# Tuning an antibody against a PepSY domain-containing protein

The target is a PepSY domain-containing protein from Alphaproteobacteria.

Target sequence: MRKFALIALMAFATPALAEDVTMDSILGTTMQEVQASLTAMGYEVRKAEMEDGMIEVYFVRDGKMGEVYVNPQTGVVTKLELKS

Starting antibody Fv, with the heavy (H:) and light (L:) chains each numbered sequentially: VH: EVKLHQSGAELVNPGASVKISCKAPGYNFTYTYIEWVKQRPGHGLEWIGEINTEDGETNYNEKFKDKATFTADTSSNTAYMQLSSLTSDDSAVYYCAKSIYRYWGQGTTVTVSS VL: DIELTQSPSSMYASLGERVTITCKASQDIVNFLNWFQQKPGKSPKTLIYHASNLADGVPSRFSGSGSGQDYSLIISSLEFEDMGIYYCLQKYSIPYTFGGGTKLELK

The two are predicted to dock like this:
Amino acid sequence: MRKFALIALMAFATPALAEDVTMDSILGTTMQEVQASLTAMGYEVRKAEMEDGMIEVYFVRDGKMGEVYVNPQTGVVTKLELKS
Amino acid sequence: EVKLHQSGAELVNPGASVKISCKAPGYNFTYTYIEWVKQRPGHGLEWIGEINTEDGETNYNEKFKDKATFTADTSSNTAYMQLSSLTSDDSAVYYCAKSIYRYWGQGTTVTVSS
Amino acid sequence: DIELTQSPSSMYASLGERVTITCKASQDIVNFLNWFQQKPGKSPKTLIYHASNLADGVPSRFSGSGSGQDYSLIISSLEFEDMGIYYCLQKYSIPYTFGGGTKLELK
Repeated sequence: MRKFALIALMAFATPALAEDVTMDSILGTTMQEVQASLTAMGYEVRKAEMEDGMIEVYFVRDGKMGEVYVNPQTGVVTKLELKS
Repeated sequence: EVKLHQSGAELVNPGASVKISCKAPGYNFTYTYIEWVKQRPGHGLEWIGEINTEDGETNYNEKFKDKATFTADTSSNTAYMQLSSLTSDDSAVYYCAKSIYRYWGQGTTVTVSS
Repeated sequence: DIELTQSPSSMYASLGERVTITCKASQDIVNFLNWFQQKPGKSPKTLIYHASNLADGVPSRFSGSGSGQDYSLIISSLEFEDMGIYYCLQKYSIPYTFGGGTKLELK
């Protein structure tokens, strides 16, 4: 049966599923965790840094920039901006 | 409000070096980028480069890679730029800035005597 | 390197006029564009970041728009305190580059 070879190739060849970050998202409490969460959602991280005690990340997806602020105590998004 | 404080004006001889400091409050110095900018009268603004205060990694504008050297000292919340082998073309006002340039230092005037 | 071309290089305007300053990038910079105001003897002051975000403490008569390669700074009603030089900056790709500036003078 050749179905396993085709299924295996299709399963490994599927594109990453895009998720949307929202004000309800929990992304993590460290710079590394937040960046990994955004990457897993399909965002390209451009810079990450601490700003006024929050984790701030700039990113791009589908030619549109965004930024997010995350509280390092809770991992919760506190500010989100997505360009249209 | 975050303020970046730079060291005072420098008058230096050709061929010498100068080290400019840029101090930020500690909560805005860790895990950030400090940007350095040159301004000559009538020449606008030029990006010199940046330093990541977390790991000390630097990005230099290729134009300045043999002129400028960045360091950062987290114990004093101070970034430094050293300019070497000074010539009259290095006479300028030098700024530090943070991140998206939301915060600027007051500038440091360097005058290279002829 | 990404070249930013500002227009005009200088201009005169009257109090209360709407002023538009443009910045054209040599490639798509994905809204990674900032606007600054500089007065003589002072450090630059950030007005707009990421193409359209008004910086804290900046009067609401300032706004930014644009995308891709074409960006604008708008002053809805010019005030005498708005005289100075305006610069754009792209922070999309190293080396980061500034526009050549626009000098704004009272007519």

Every structure and outcome here is a computational prediction, and none is a lab measurement.

## Round 1: L:F32A

L:F32, in CDR-L1, rests against R46, V60 and M65 on the target's strands (target residues carry no prefix). L:F32A cuts its side chain down to a methyl group.

Incorporating this substitution is predicted to reduce affinity sharply, and the starting design stays in place. The variant has no reliable docked arrangement, so its contacts cannot be read. The ring probably acts as an anchor, covering a greasy patch formed by valine, methionine and the stem of the arginine. Alanine is too small to do that.

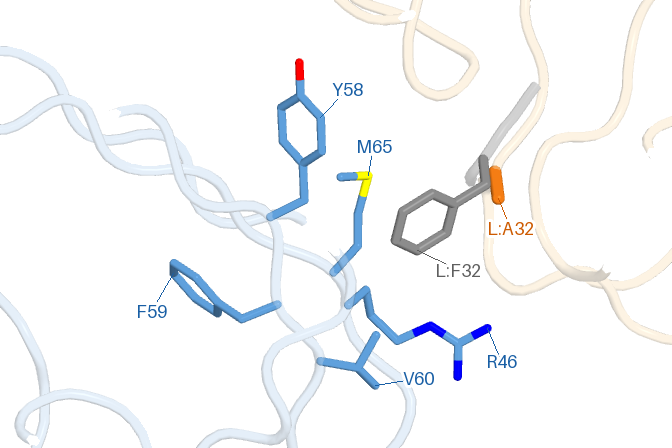
L:F32A overlaid on the starting pose near R46, V60 and M65, with the old side chain in gray, the new one in orange and the target's residues in blue. The close-ups each come from a single predicted structure, whose polar contacts are dashed; the text goes by what most predictions agree on, which may be fewer bonds.

## Round 2: H:Y33D/L:Y96H

Both of these tyrosines meet the target's K47. H:Y33, in CDR-H1, lies against it, and L:Y96, in CDR-L3, hydrogen-bonds to it. They become aspartate and histidine, respectively.

The complex bearing H:Y33D/L:Y96H is likely far looser than the starting one, and the pair is dropped. Again, no dependable binding mode emerges. An aspartate near a lysine looks attractive, but H:E50 already supplies a salt bridge to K47, and the tyrosines may be needed to enclose it. Because they change together, the loss cannot be assigned to either one.

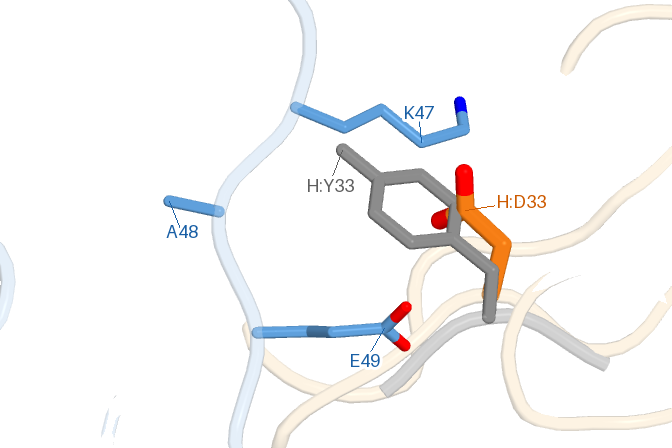
H:Y33D overlaid on the starting pose beside K47, A48 and E49.

## Round 3: H:T30S

H:T30, in CDR-H1, only grazes the target's M50. H:T30S removes a methyl group and keeps the hydroxyl.

Predicted binding is essentially unchanged, so the starting design remains the best so far. Serine sits just as lightly against M50, while the neighboring H:Y31 picks up a contact with M31. The missing methyl seems to contribute little at this edge of the interface.

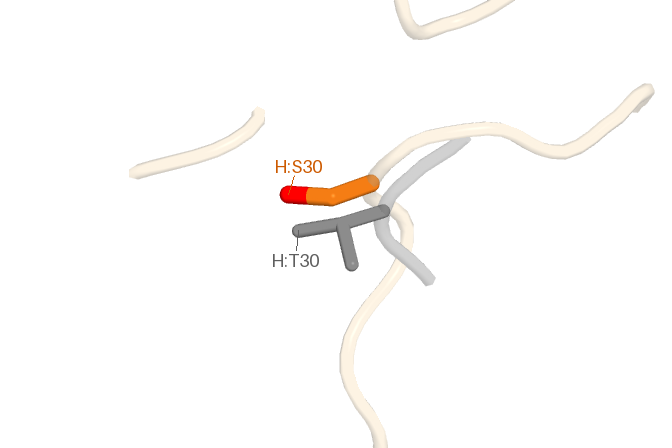
L:F32's distant counterpart aside, this close-up shows H:T30S, with no target residue near enough to be drawn.

## Round 4: L:Y92W

L:Y92, in CDR-L3, leans on R46 and also hydrogen-bonds to it through the backbone. L:Y92W gives it a larger ring system.

The variant is expected to bind more strongly and becomes the best design so far. Tryptophan keeps both interactions with R46 and also reaches V60. Its broader face plausibly covers more of the patch that L:F32 occupies. The gain comes even though L:H50 loses its hydrogen bond to E67.

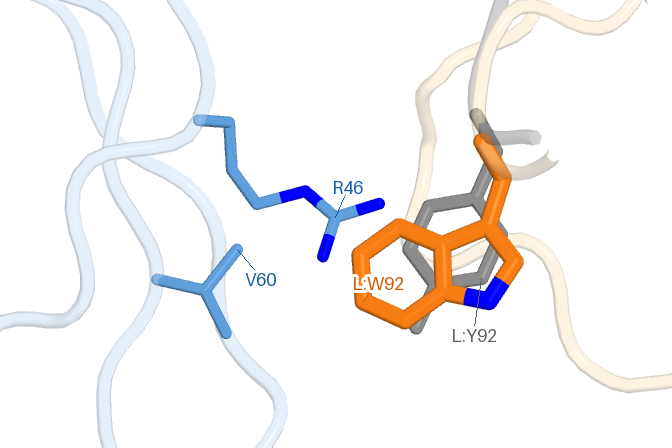
L:Y92W next to the target's R46 and V60.

## Round 5: L:S52D

L:S52, in CDR-L2, hydrogen-bonds to K83, a loop residue near the end of the target chain. L:S52D puts a negative charge there.

Incorporating it is predicted to boost affinity, and it is carried forward alongside L:Y92W. The hydrogen bond to K83 becomes a salt bridge. The aspartate also lies close to the like-charged E81, but attraction to the lysine apparently outweighs that repulsion.

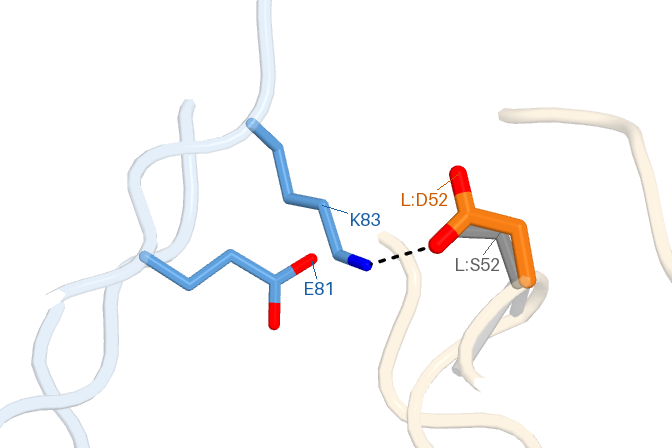
L:S52D with the target's E81 and K83.

## Round 6: H:Y33R

In the best design so far, H:Y33 lies along K47 and makes a backbone hydrogen bond with E49. H:Y33R swaps its ring for a long, positively charged side chain.

The resulting complex is likely much looser, so tyrosine stays. The prediction does not settle on a trustworthy pose. Arginine may be repelled by K47, but the variant containing aspartate here also fared badly. An inference that fits both is that this lysine favors a flat, neutral neighbor, although only the arginine is tested on its own.

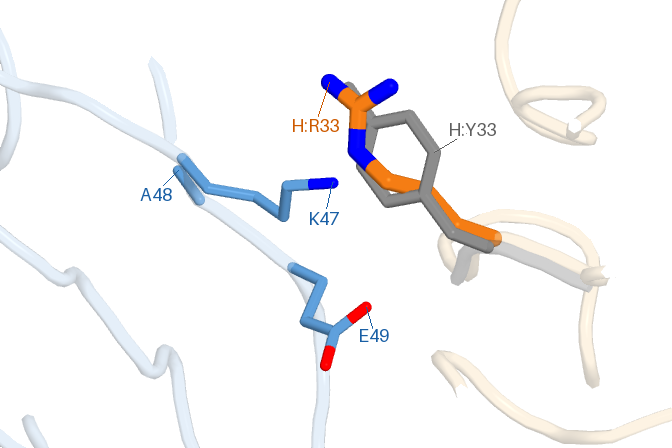
H:Y33R near the target's K47, A48 and E49.

## Round 7: H:Y31N

H:Y31, in CDR-H1, touches M31 in a target helix, and its backbone hydrogen-bonds to the backbone of M50. H:Y31N makes the side chain smaller and more polar.

Computed binding holds about level, and the substitution is not adopted. Asparagine contacts both M31 and M50 and preserves the backbone bond. That bond needs no particular side chain, which may be why the ring is dispensable.

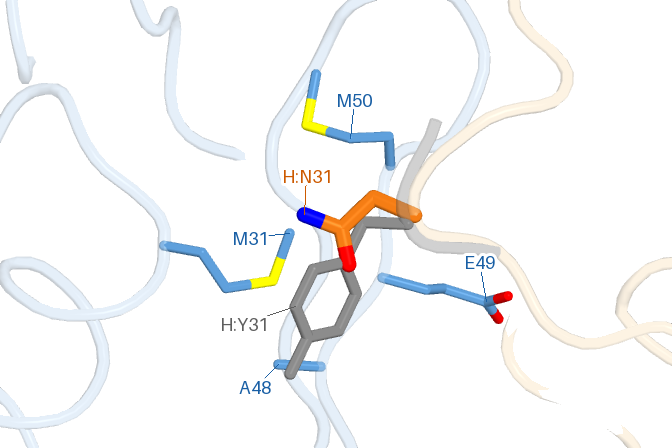
H:Y31N beside the target's M31, A48, E49 and M50.

## Round 8: H:N52Q/L:N31S

H:N52, in CDR-H2, has no lasting contact with the target, while L:N31, in CDR-L1, sits against M65. H:N52Q/L:N31S lengthens the first side chain and shortens the second.

This variant is predicted to bind more strongly than the best design so far, and both substitutions are carried forward. H:Q52 still makes no consistent contact, whereas L:S31 touches K83 as well as M65. The smaller serine may let the light chain settle more comfortably there, but the glutamine could also act indirectly on its own loop. Neither is tested alone, so the credit belongs to the pair.

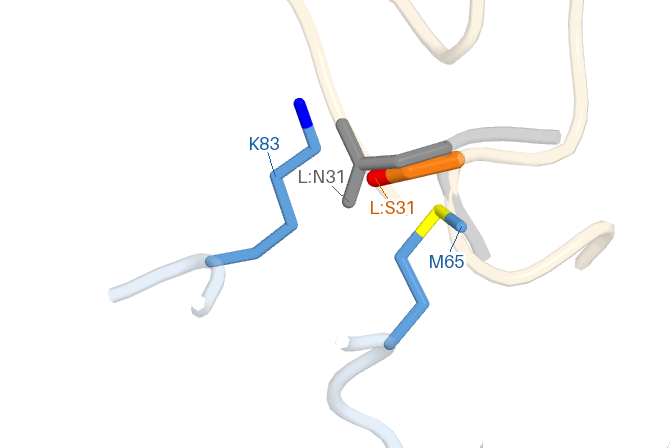
L:N31S with the target's M65 and K83.

## Round 9: L:N53D

L:N53, in CDR-L2, hydrogen-bonds to E81. L:N53D keeps nearly the same shape and adds a negative charge right beside L:D52.

Incorporating it is not expected to alter affinity appreciably, so asparagine is retained. The aspartate forms a salt bridge with K83, but it gives up the bond to E81 and sits near the negative charges of both E67 and E81. Elsewhere, H:R102 gains a hydrogen bond to Y69. The gains and penalties probably cancel, especially as K83 already has an acidic partner.

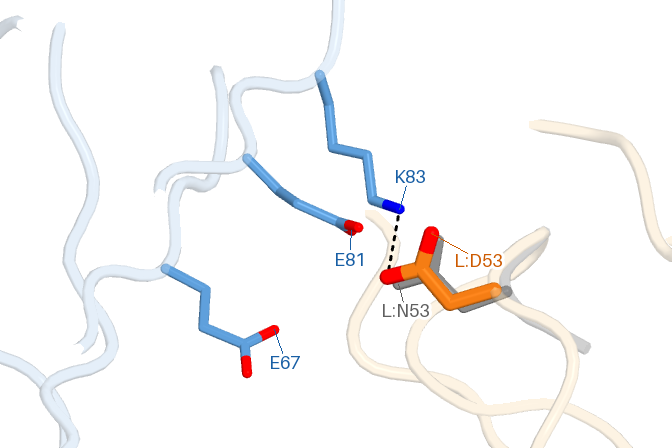
L:N53D among the target's E67, E81 and K83.

## Round 10: H:Y31N

H:Y31N returns, now in the design that includes H:N52Q/L:N31S. Here the tyrosine touches both M31 and M50 and has the same backbone bond to M50.

The complex is likely about as tight as before, and the best design so far stands. Asparagine keeps all of these interactions. H:Y33 adds a contact and a backbone hydrogen bond with E49, and H:R102 bonds to Y69, with no evident net benefit. The tolerance seen in round 7 thus holds in a second background.

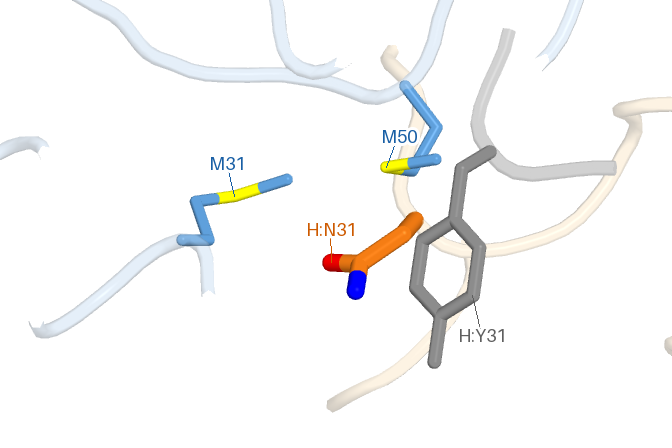
H:Y31N next to the target's M31 and M50.

## Round 11: H:I100A

H:I100, in CDR-H3, presses against Y58 on a target strand. H:I100A removes most of that hydrophobic side chain.

Modelled binding stays much the same, and isoleucine is kept. Alanine only brushes E49 and Y58, but the surroundings adjust. H:Y33 engages E49, H:E35 forms a salt bridge with K47, and L:K91 is no longer close to that lysine's positive charge. Either these shifts make up for the lost packing, or the contact with Y58 contributes little to begin with.

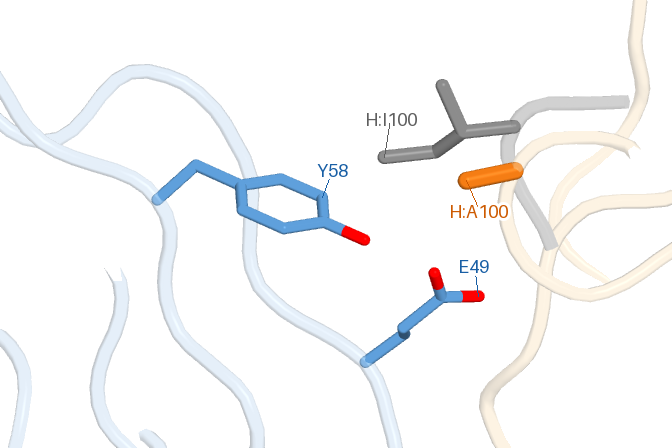
H:I100A near the target's E49 and Y58.

## Round 12: L:F32Y

L:F32 still nestles against R46, V60 and M65. L:F32Y keeps the ring and adds a hydroxyl at its tip.

The variant is predicted to bind less strongly, so phenylalanine stays. Tyrosine retains R46 and M65 and hydrogen-bonds to the backbone of F59, but it loses the contact with V60. Making room for the hydroxyl may pull the ring out of its best position. Together with the larger drop for alanine, this suggests a site that needs a nonpolar ring of just the right size.

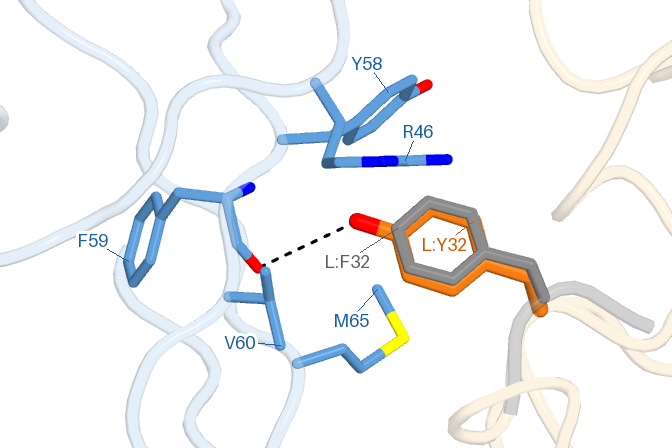
L:F32Y surrounded by the target's R46, Y58, F59, V60 and M65.

## Round 13: H:T32V

H:T32, in CDR-H1, hydrogen-bonds to E49. H:T32V replaces its hydroxyl with a methyl group of similar size.

Incorporating it should leave predicted affinity about where it is, and it is not carried forward. Valine makes only glancing contact with E49 and M50, while H:Y33 gains a backbone hydrogen bond to E49. The threonine's bond therefore looks replaceable, perhaps because its neighbor can hold the same target residue.

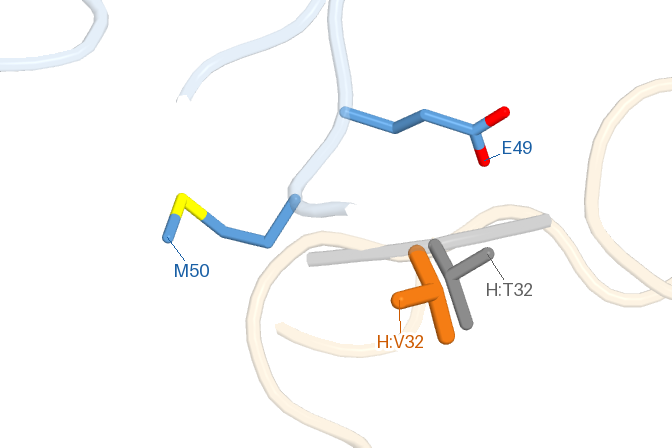
H:T32V beside the target's E49 and M50.

## Round 14: H:Y31F

H:Y31 lies against M31 and M50, with its backbone bonded to that of M50. H:Y31F removes only the hydroxyl.

The complex is likely no tighter or looser to any clear degree, so tyrosine remains. Phenylalanine reproduces the same contacts, and H:R102 adds a salt bridge to E56 and a hydrogen bond to Y69. Since tyrosine, asparagine and phenylalanine all perform alike, this position probably contributes mainly through its backbone.

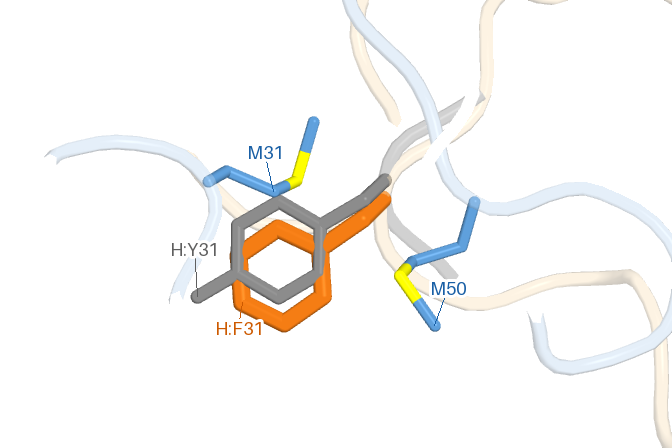
H:Y31F with the target's M31 and M50.

## Round 15: H:S99R

H:S99, in CDR-H3, hydrogen-bonds to E51, which also forms a salt bridge with H:K98. H:S99R brings a large, positive side chain to this acidic area.

Predicted binding deteriorates, and serine is kept. Arginine lies against E51, forms salt bridges with E51 and E56, and hydrogen-bonds to Y69. These favorable-looking contacts do not explain the decline. Possible costs include stripping water from the charged groups and crowding a loop that already carries H:K98 and H:R102.

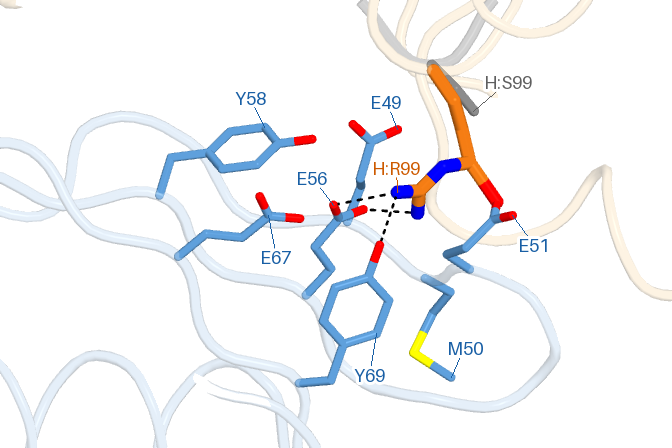
H:S99R among target residues including E51, E56, Y58 and Y69.

## What this target wants from a binder

The best design overall comes from round 8 and combines H:N52Q with L:N31S/L:S52D/L:Y92W. It is predicted to bind far better than the starting antibody, and its interface is modelled with confidence.

Final sequence: VH: EVKLHQSGAELVNPGASVKISCKAPGYNFTYTYIEWVKQRPGHGLEWIGEIQTEDGETNYNEKFKDKATFTADTSSNTAYMQLSSLTSDDSAVYYCAKSIYRYWGQGTTVTVSS VL: DIELTQSPSSMYASLGERVTITCKASQDIVSFLNWFQQKPGKSPKTLIYHADNLADGVPSRFSGSGSGQDYSLIISSLEFEDMGIYYCLQKWSIPYTFGGGTKLELK

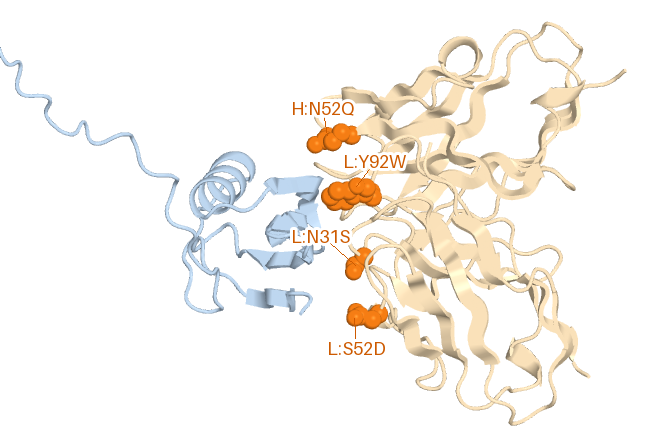
The whole final complex, with the target in pale blue, the binder in pale orange and the side chains that differ from the start as orange spheres.

The predictions favor aromatic cover for the patch formed by R46, V60 and M65. Phenylalanine is the best residue tried at L:32, and tryptophan improves on tyrosine at L:92. At K47, they favor keeping H:Y33, with H:E50 providing the salt bridge and L:Y96 a hydrogen bond, although those last two are not tested individually.

The predictions also reward selective use of charge. An aspartate at L:52 pairs well with K83, while a second at L:53, near E67 and E81, adds nothing. A small serine at H:99 is preferred to arginine beside E51. H:Q52 and L:S31 are favored as a pair, and H:30, H:31, H:32 and H:100 tolerate the substitutions tried without a clear gain.

The changes to avoid, on these predictions, are shrinking L:F32 or adding a hydroxyl to it, trading the ring of H:Y33 for a charge, and pushing arginine into H:99 for the sake of extra salt bridges.